Student: The target is hydroxyacylglutathione hydrolase GloC from a Candidatus Acetothermia bacterium, possibly just one domain: MVFQVLETPGHTPGSVTFKSGGMLFTGDTLFAGSCGRTDFPGGDWRAMLASLKRLYELPGEFKVYPGHEWTTTLGDERRTNCFMRQALDEA

The starting minibinder is: MKVYKKSKARFIIEVERVNPEVLKSALDQLFQVLEKFFGFDPDDEYDATLNDDGTIVLEVKKQ

Predicted complex (target, then binder):
């Protein structure tokens, strides 16, 4: 299996997303319809927005496997996730 | 950063553009992914090899 590491800070400074084939393992960055909390020590909302924009801009379609909760697709989240849309506007 | 396909539960992590502090956290997070989604045993021992091309090969030792 081949995993690419994408730095996606926001929930923590060290948060990453793994990209493997058509899969994204988004940890505590992107959830179905939501995103990770940034209000704990080390959290950074501006970093989260930049990270969500990075994920939005990935070419192609991916099945998204968050650290918890339901799976989703990047296409669905691009269309419906208010935090990803906010990232496009503000980041 | 890219990771390879295994013949012995082998994973290559491409580490380009990942600073050393993120690398340790990235390995911990990768093990969580492998455990949750791929049935990986966190108690297994691993060999890590840094290749000349900047990849890290992580191999699970069989018991």
């Amino acid at each position: 299996m081949v995993f690419q590491v994408l730095e996606t800070p926001g929930h923590t400074p060290g948060s990453v997303t793994f990209k493997s084939g058509g899969m994204l393992f988004t940890g505590d960055t992107l959830f179905a319809g939501s995103c990770g909390r940034t209000d704990f020590p080390g959290g950074d909302w501006r970093a989260m927005l930049a990270s969500l924009k990075r994920l939005y801009e990935l070419p192609g379609e991916f099945k998204v496997y968050p650290g918890h909760e339901w799976t989703t697709t990047l296409g669905d989240e691009r269309r419906t996730n208010c935090f990803m849309r906010q990232a496009l506007d503000e980041a | 950063m890219k990771v390879y396909k295994k013949s012995k539960a082998r994973f290559i992590i491409e580490v380009e553009r990942v600073n050393p502090e993120v690398l340790k956290s990235a390995l911990d997070q990768l093990f969580q992914v492998l455990e949750k989604f791929f049935g990986f045993d966190p108690d297994d021992e691993y060999d890590a090899t840094l290749n000349d091309d900047g990849t890290i090969v992580l191999e699970v030792k069989k018991q």

Tutor: All the structures and binding effects we discuss are computed, not measured.

Student: Which way does leucine in place of the binder's Glu14 shift affinity?

Tutor: Neither way; predicted affinity is about unchanged. On the binder's first strand, Glu14 only grazes the target. Leucine rests against target Val2 and forms backbone hydrogen bonds with Phe3 and Val5, without evident benefit.

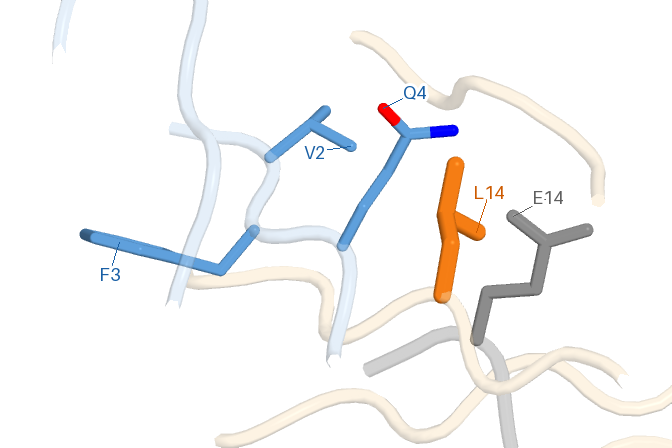
Leucine in place of Glu14 near target Val2, Phe3 and Gln4, with the old side chain gray, the new orange and target residues blue. The close-ups each come from a single predicted structure, whose polar contacts are dashed; only those that persist from model to model count as bonds in the text.

Student: How would phenylalanine in place of Val33 change the interaction?

Tutor: It would likely weaken it. Val33, on the binder's first helix, nestles against target Phe18 and Phe25. With the ring, no reliable pose emerges, perhaps for lack of room.

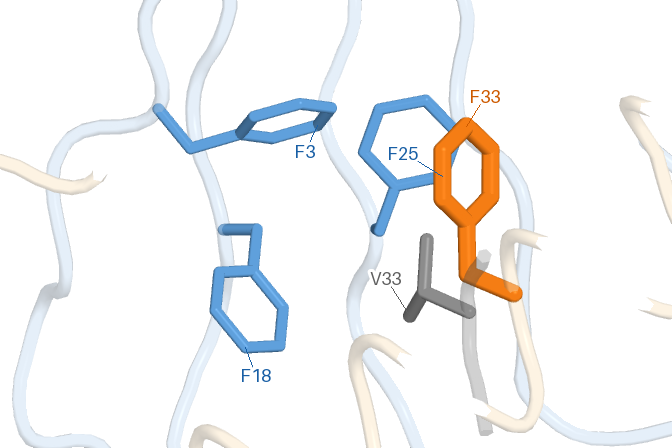
Phenylalanine in place of Val33, with target Phe3, Phe18 and Phe25.

Student: Could asparagine in place of Lys5 weaken binding?

Tutor: Unlikely; it should stay similar. Neither side chain makes lasting contact with the target from this loop.

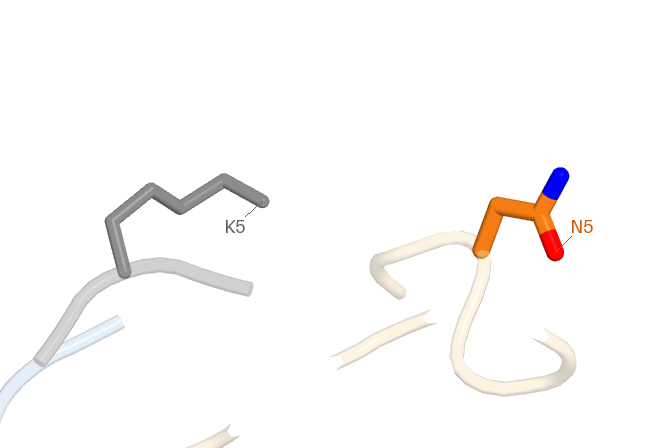
Asparagine in place of Lys5, with the old binder overlaid on the new pose.

Student: Tell me whether tyrosine in place of Leu34, with serine in place of Phe38, binds better or worse.

Tutor: Much worse, by prediction, with no dependable pose. Both helix residues originally touch target Phe3, and Phe38 also reaches Met1 and Phe25. Polar groups may suit this greasy patch poorly, but either substitution could be responsible.

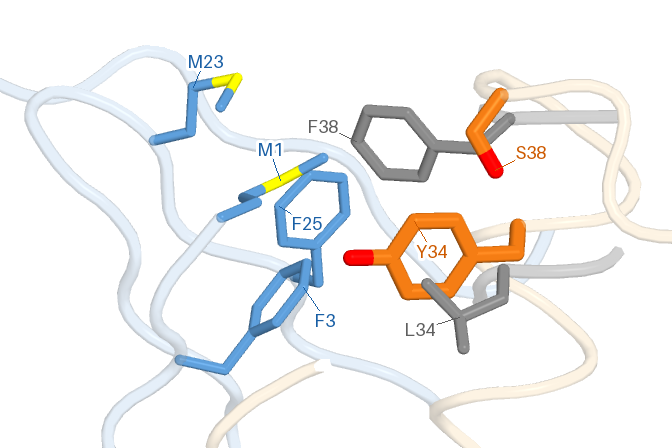
Tyrosine in place of Leu34 and serine in place of Phe38, with target Met1, Phe3, Met23 and Phe25.

Student: Is binding preserved with glutamine in place of Lys36?

Tutor: Yes, essentially preserved in the prediction. Both residues hydrogen-bond from the helix to the backbone of target Gly67, so the positive charge seems dispensable.

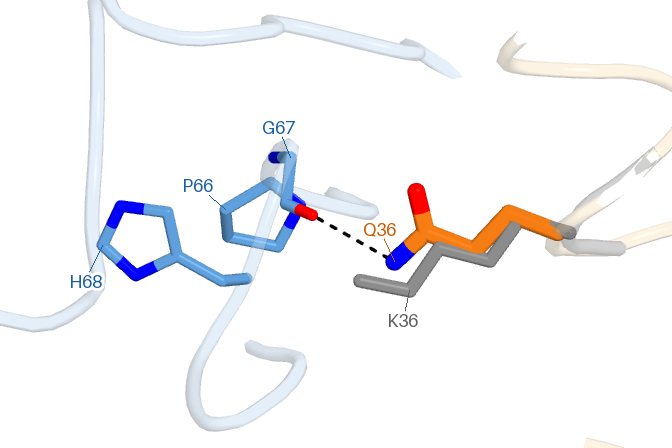
Glutamine in place of Lys36, with target Pro66, Gly67 and His68.

Student: Predict how alanine in place of Tyr4 shifts affinity.

Tutor: Affinity likely stays level. This loop tyrosine only brushes target Met1, so there seems little to lose when alanine gives up the contact.

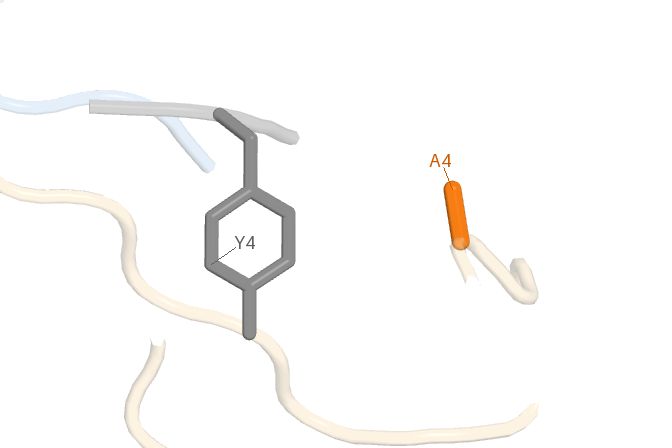
Alanine in place of Tyr4, with the old binder overlaid on the new pose.

Student: How would threonine in place of Val3 change the interaction?

Tutor: It likely wouldn't. The loop loses its contact with target Phe3, while binder Arg10 and Ile12 gain contacts with target Met1 and Val2, possibly compensating.

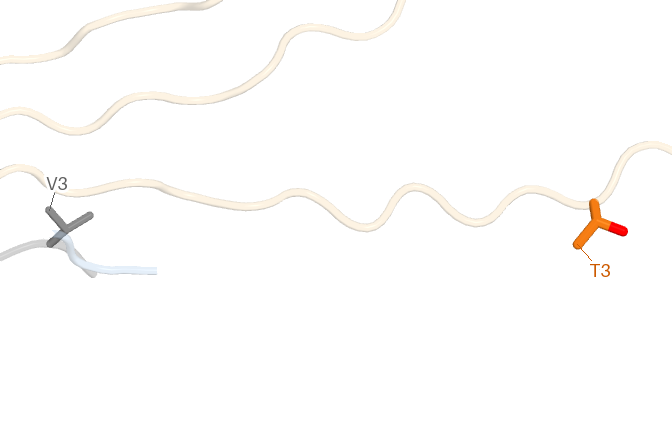
Threonine in place of Val3, with the old binder overlaid on the new pose.

Student: Could leucine in place of Phe11, with valine in place of Ala26, weaken binding?

Tutor: Unlikely; it should stay similar. On the strand, leucine keeps target Phe3 but loses Met1. On the helix, valine trades target Val16 for Val5 and Phe18. Their effects might offset each other. We still keep the starting design.

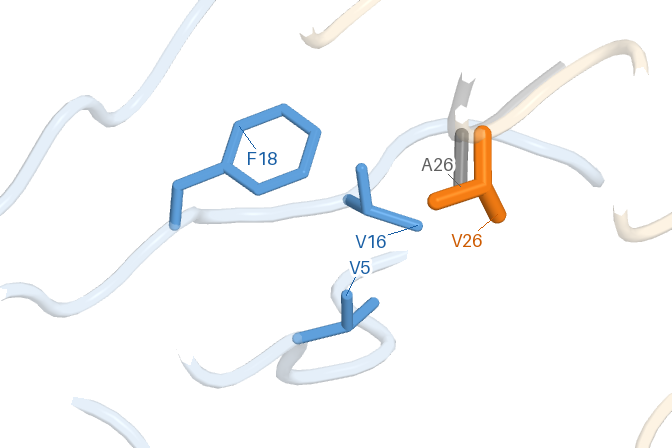
Valine in place of Ala26, with target Val5, Val16 and Phe18.

Student: Does phenylalanine in place of Leu30 leave binding better or worse?

Tutor: Far better, as predicted, making this the best design so far. Both residues reach from the helix to target Phe3 and Phe18, but a ring plausibly fills that aromatic patch more fully. Binder Arg10 and Ile12 also gain contacts along the target's first strand, though they do so in neutral designs too.

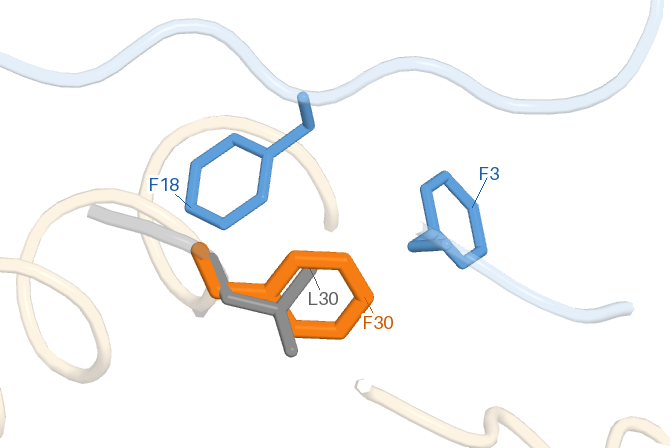
Phenylalanine in place of Leu30, with target Phe3 and Phe18.

Student: Keeping Phe30, is binding preserved with leucine in place of Phe11 and threonine in place of Ser25?

Tutor: No, predicted binding falls sharply. Position 11 trades target Phe3 for Met1, and the helix threonine settles against target Gly14. Binder Val18, Asn19 and Val22 lose their contacts, which may outweigh a new salt bridge from binder Glu16 to target Arg54. Neither substitution can be singled out.

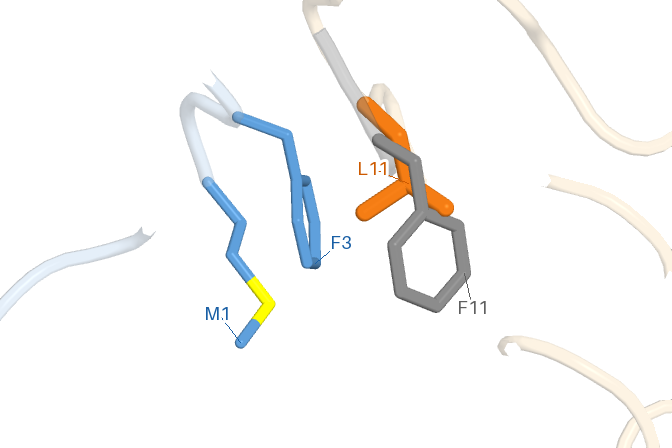
Leucine in place of Phe11, with target Met1 and Phe3.

Student: Which way does affinity move with valine in place of Asn19 and leucine in place of Phe37?

Tutor: Steeply downward, in all likelihood, and the pose becomes uncertain. Loop residue Asn19 has a backbone hydrogen bond to target Glu7, while Phe37 lies against target Phe25 and Tyr65. Disturbing either could explain it.

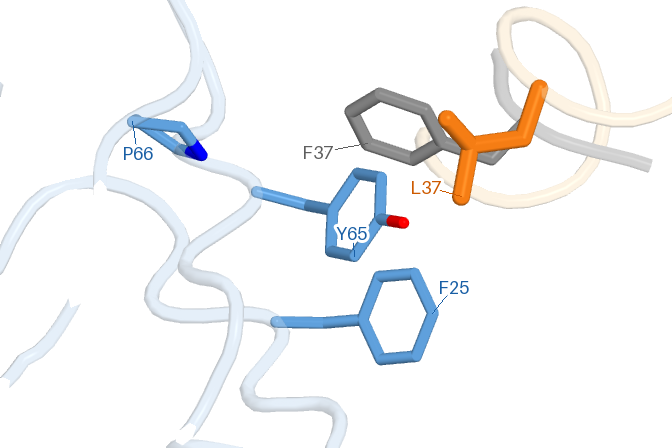
Leucine in place of Phe37, overlaid on the earlier pose, with target Phe25, Tyr65 and Pro66.

Student: How would leucine in place of Glu14, with tyrosine in place of Phe37, change the interaction?

Tutor: It should strengthen it, and both carry forward in the best design so far. Leu14 keeps glutamate's contacts with target Val2 and Phe3. Tyr37 keeps Phe25 and Tyr65, then also touches Pro66 and hydrogen-bonds to its backbone. That suggests a role for the hydroxyl, especially as Leu14 alone is neutral in the starting design, but tyrosine is not tested separately.

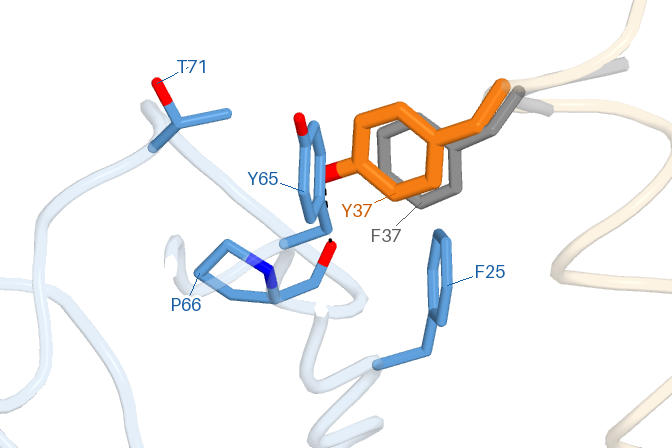
Tyrosine in place of Phe37, with target Phe25, Tyr65, Pro66 and Thr71.

Student: Could serine in place of Ile12, with histidine in place of Ala26, weaken binding?

Tutor: Yes, it likely weakens it greatly, and the binder sits differently. Ile12 pairs its backbone with target Met1 and Phe3 and touches Val2; serine keeps none of this. Position 26 leaves target Val16, with histidine hydrogen-bonding to Thr12 and touching Ser15. Lost strand pairing or added bulk could be the cause.

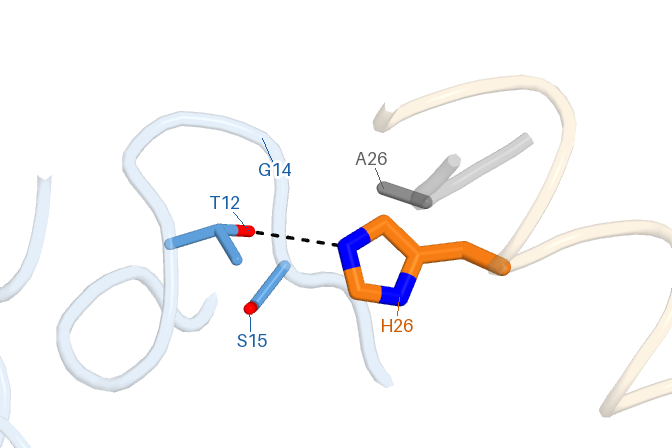
Histidine in place of Ala26, with the old binder overlaid on the new pose and target Thr12, Gly14 and Ser15 drawn.

Student: Is binding better or worse with glycine in place of Ala26 and valine in place of Phe38?

Tutor: Much worse, the prediction says, without a trustworthy pose. Glycine removes the methyl that meets target Val16 and may loosen the helix. Valine probably cannot span target Met1, Phe3 and Phe25 as Phe38 does. The effects cannot be separated.

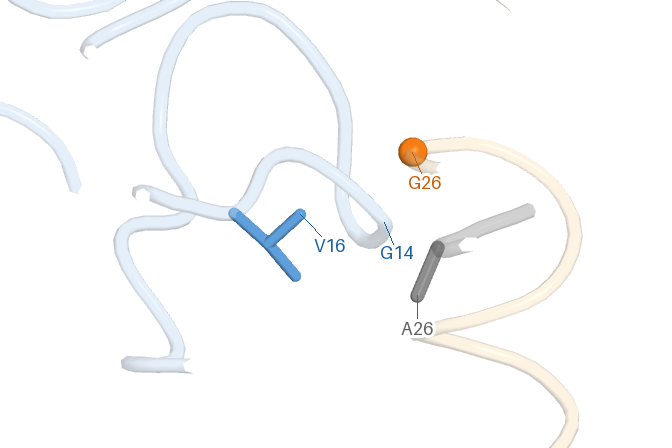
Glycine in place of Ala26, with target Gly14 and Val16.

Student: Is binding preserved with methionine in place of Phe11?

Tutor: No, it is likely reduced. Methionine keeps target Phe3 but loses Met1. The ring seems to cover this spot better, although the earlier design with Leu11 and Val26 tolerates the same loss.

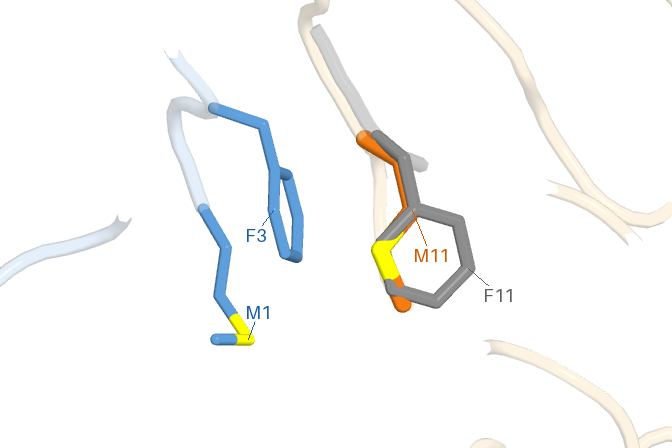
Methionine in place of Phe11, with target Met1 and Phe3.

Student: Predict how aspartate in place of Glu59 shifts affinity.

Tutor: Upward; affinity likely rises, so Asp59 joins the best design so far. Neither residue, on the binder's third strand, steadily touches the target, so the contacts don't explain the gain.

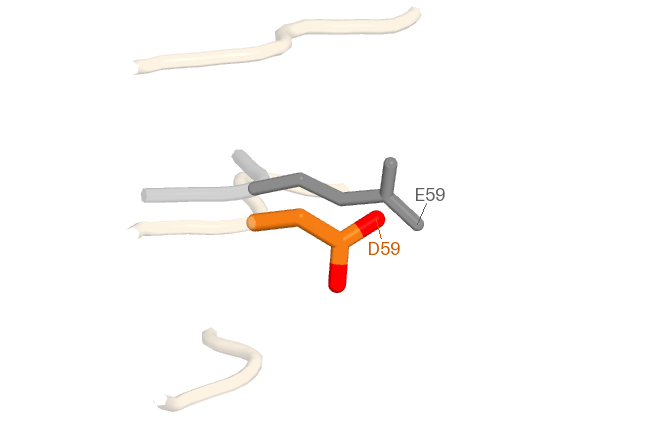
Aspartate in place of Glu59, with no target residue close enough to draw.

Student: How would methionine in place of Val18 change the interaction?

Tutor: It would likely weaken it greatly. Methionine keeps this loop's contact with target Val5 and reaches Glu7, but binder Asn19 loses its backbone hydrogen bond to Glu7. The longer side chain may displace the loop.

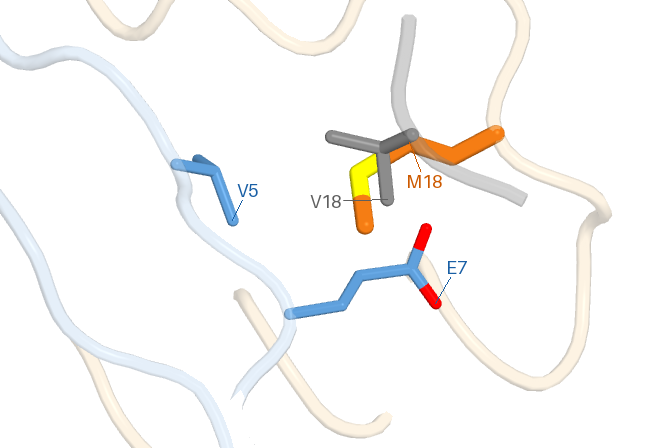
Methionine in place of Val18, with target Val5 and Glu7.

Student: Could valine in place of Phe11 weaken binding?

Tutor: Yes, it likely weakens it a great deal. Valine retains target Phe3 but misses Met1. Binder Val3 and Ile12 also lose contacts, though Leu14 gains some. With Phe30 present, every design with a smaller residue here fares worse, suggesting the ring helps seat the strand.

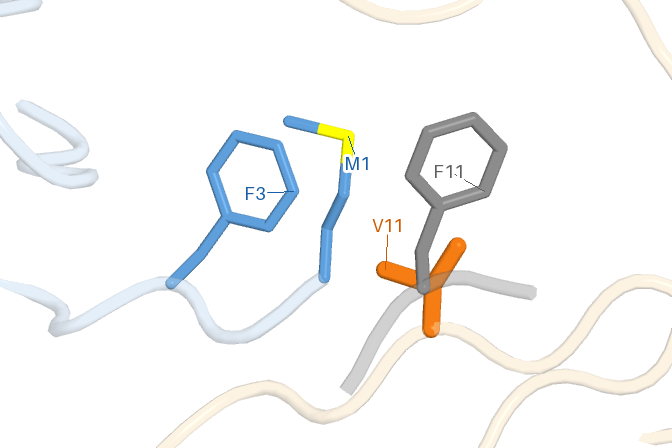
Valine in place of Phe11, with target Met1 and Phe3.

Student: Does phenylalanine in place of Asn19 leave binding better or worse?

Tutor: Far worse, by prediction. The ring touches target Val5, Glu7, Gly14 and Val16, but the backbone hydrogen bond to Glu7 disappears and the binder adopts another pose. The added contacts apparently don't make up for that rearrangement.

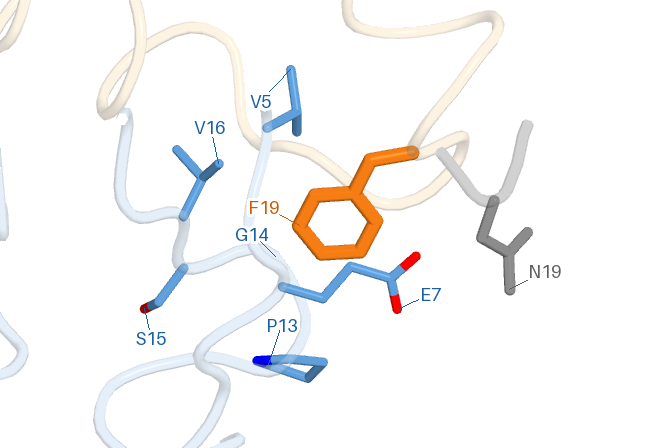
Phenylalanine in place of Asn19, with target Val5, Glu7, Pro13, Gly14, Ser15 and Val16.

Student: Which design is best overall?

Tutor: The one combining Leu14, Phe30, Tyr37 and Asp59, which has a confidently modelled interface and is predicted to bind far better than the start: MKVYKKSKARFIILVERVNPEVLKSALDQFFQVLEKYFGFDPDDEYDATLNDDGTIVLDVKKQ

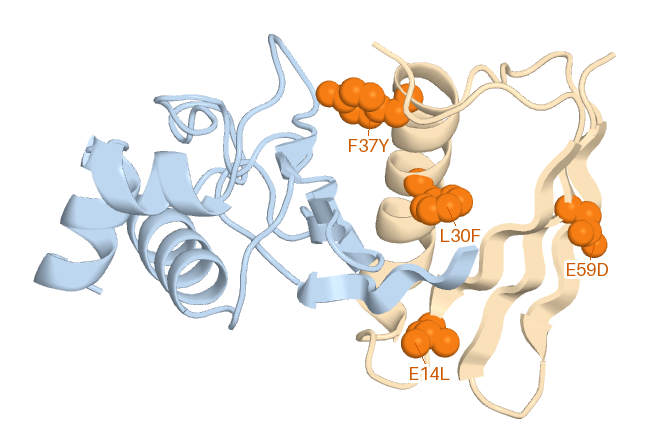
The final complex, with the target pale blue, the binder pale orange and side chains that differ from the start as orange spheres.

Student: What does this target want from a binder?

Tutor: The predictions favor a helix and a strand covering the target's hydrophobic sheet. On the binder's helix, they favor Phe30 against target Phe3 and Phe18, compact Val33 against Phe18 and Phe25, Tyr37 reaching Tyr65 and Pro66, and Phe38 against Met1 and Phe25. Ala26 meets target Val16, and Gln29 hydrogen-bonds to the target's backbone nearby, though it is never varied.

On the binder's strand, Arg10, Ile12 and Leu14 pair their backbones with target Met1 and Phe3, and an aromatic Phe11 is preferred. In the following loop, modestly sized Val18 and Asn19 suit target Val5 and Glu7. Binder positions 3, 4, 5 and 36 tolerate the substitutions tried in the starting design, and Asp59 is favored for unclear reasons.

The predictions argue against added bulk at binder positions 18, 19 and 33, and against shrinking Phe11. Less certainly, since the evidence comes from paired substitutions, they also discourage polar residues at 12 and 34, glycine or histidine at 26, and losing the rings at 37 and 38.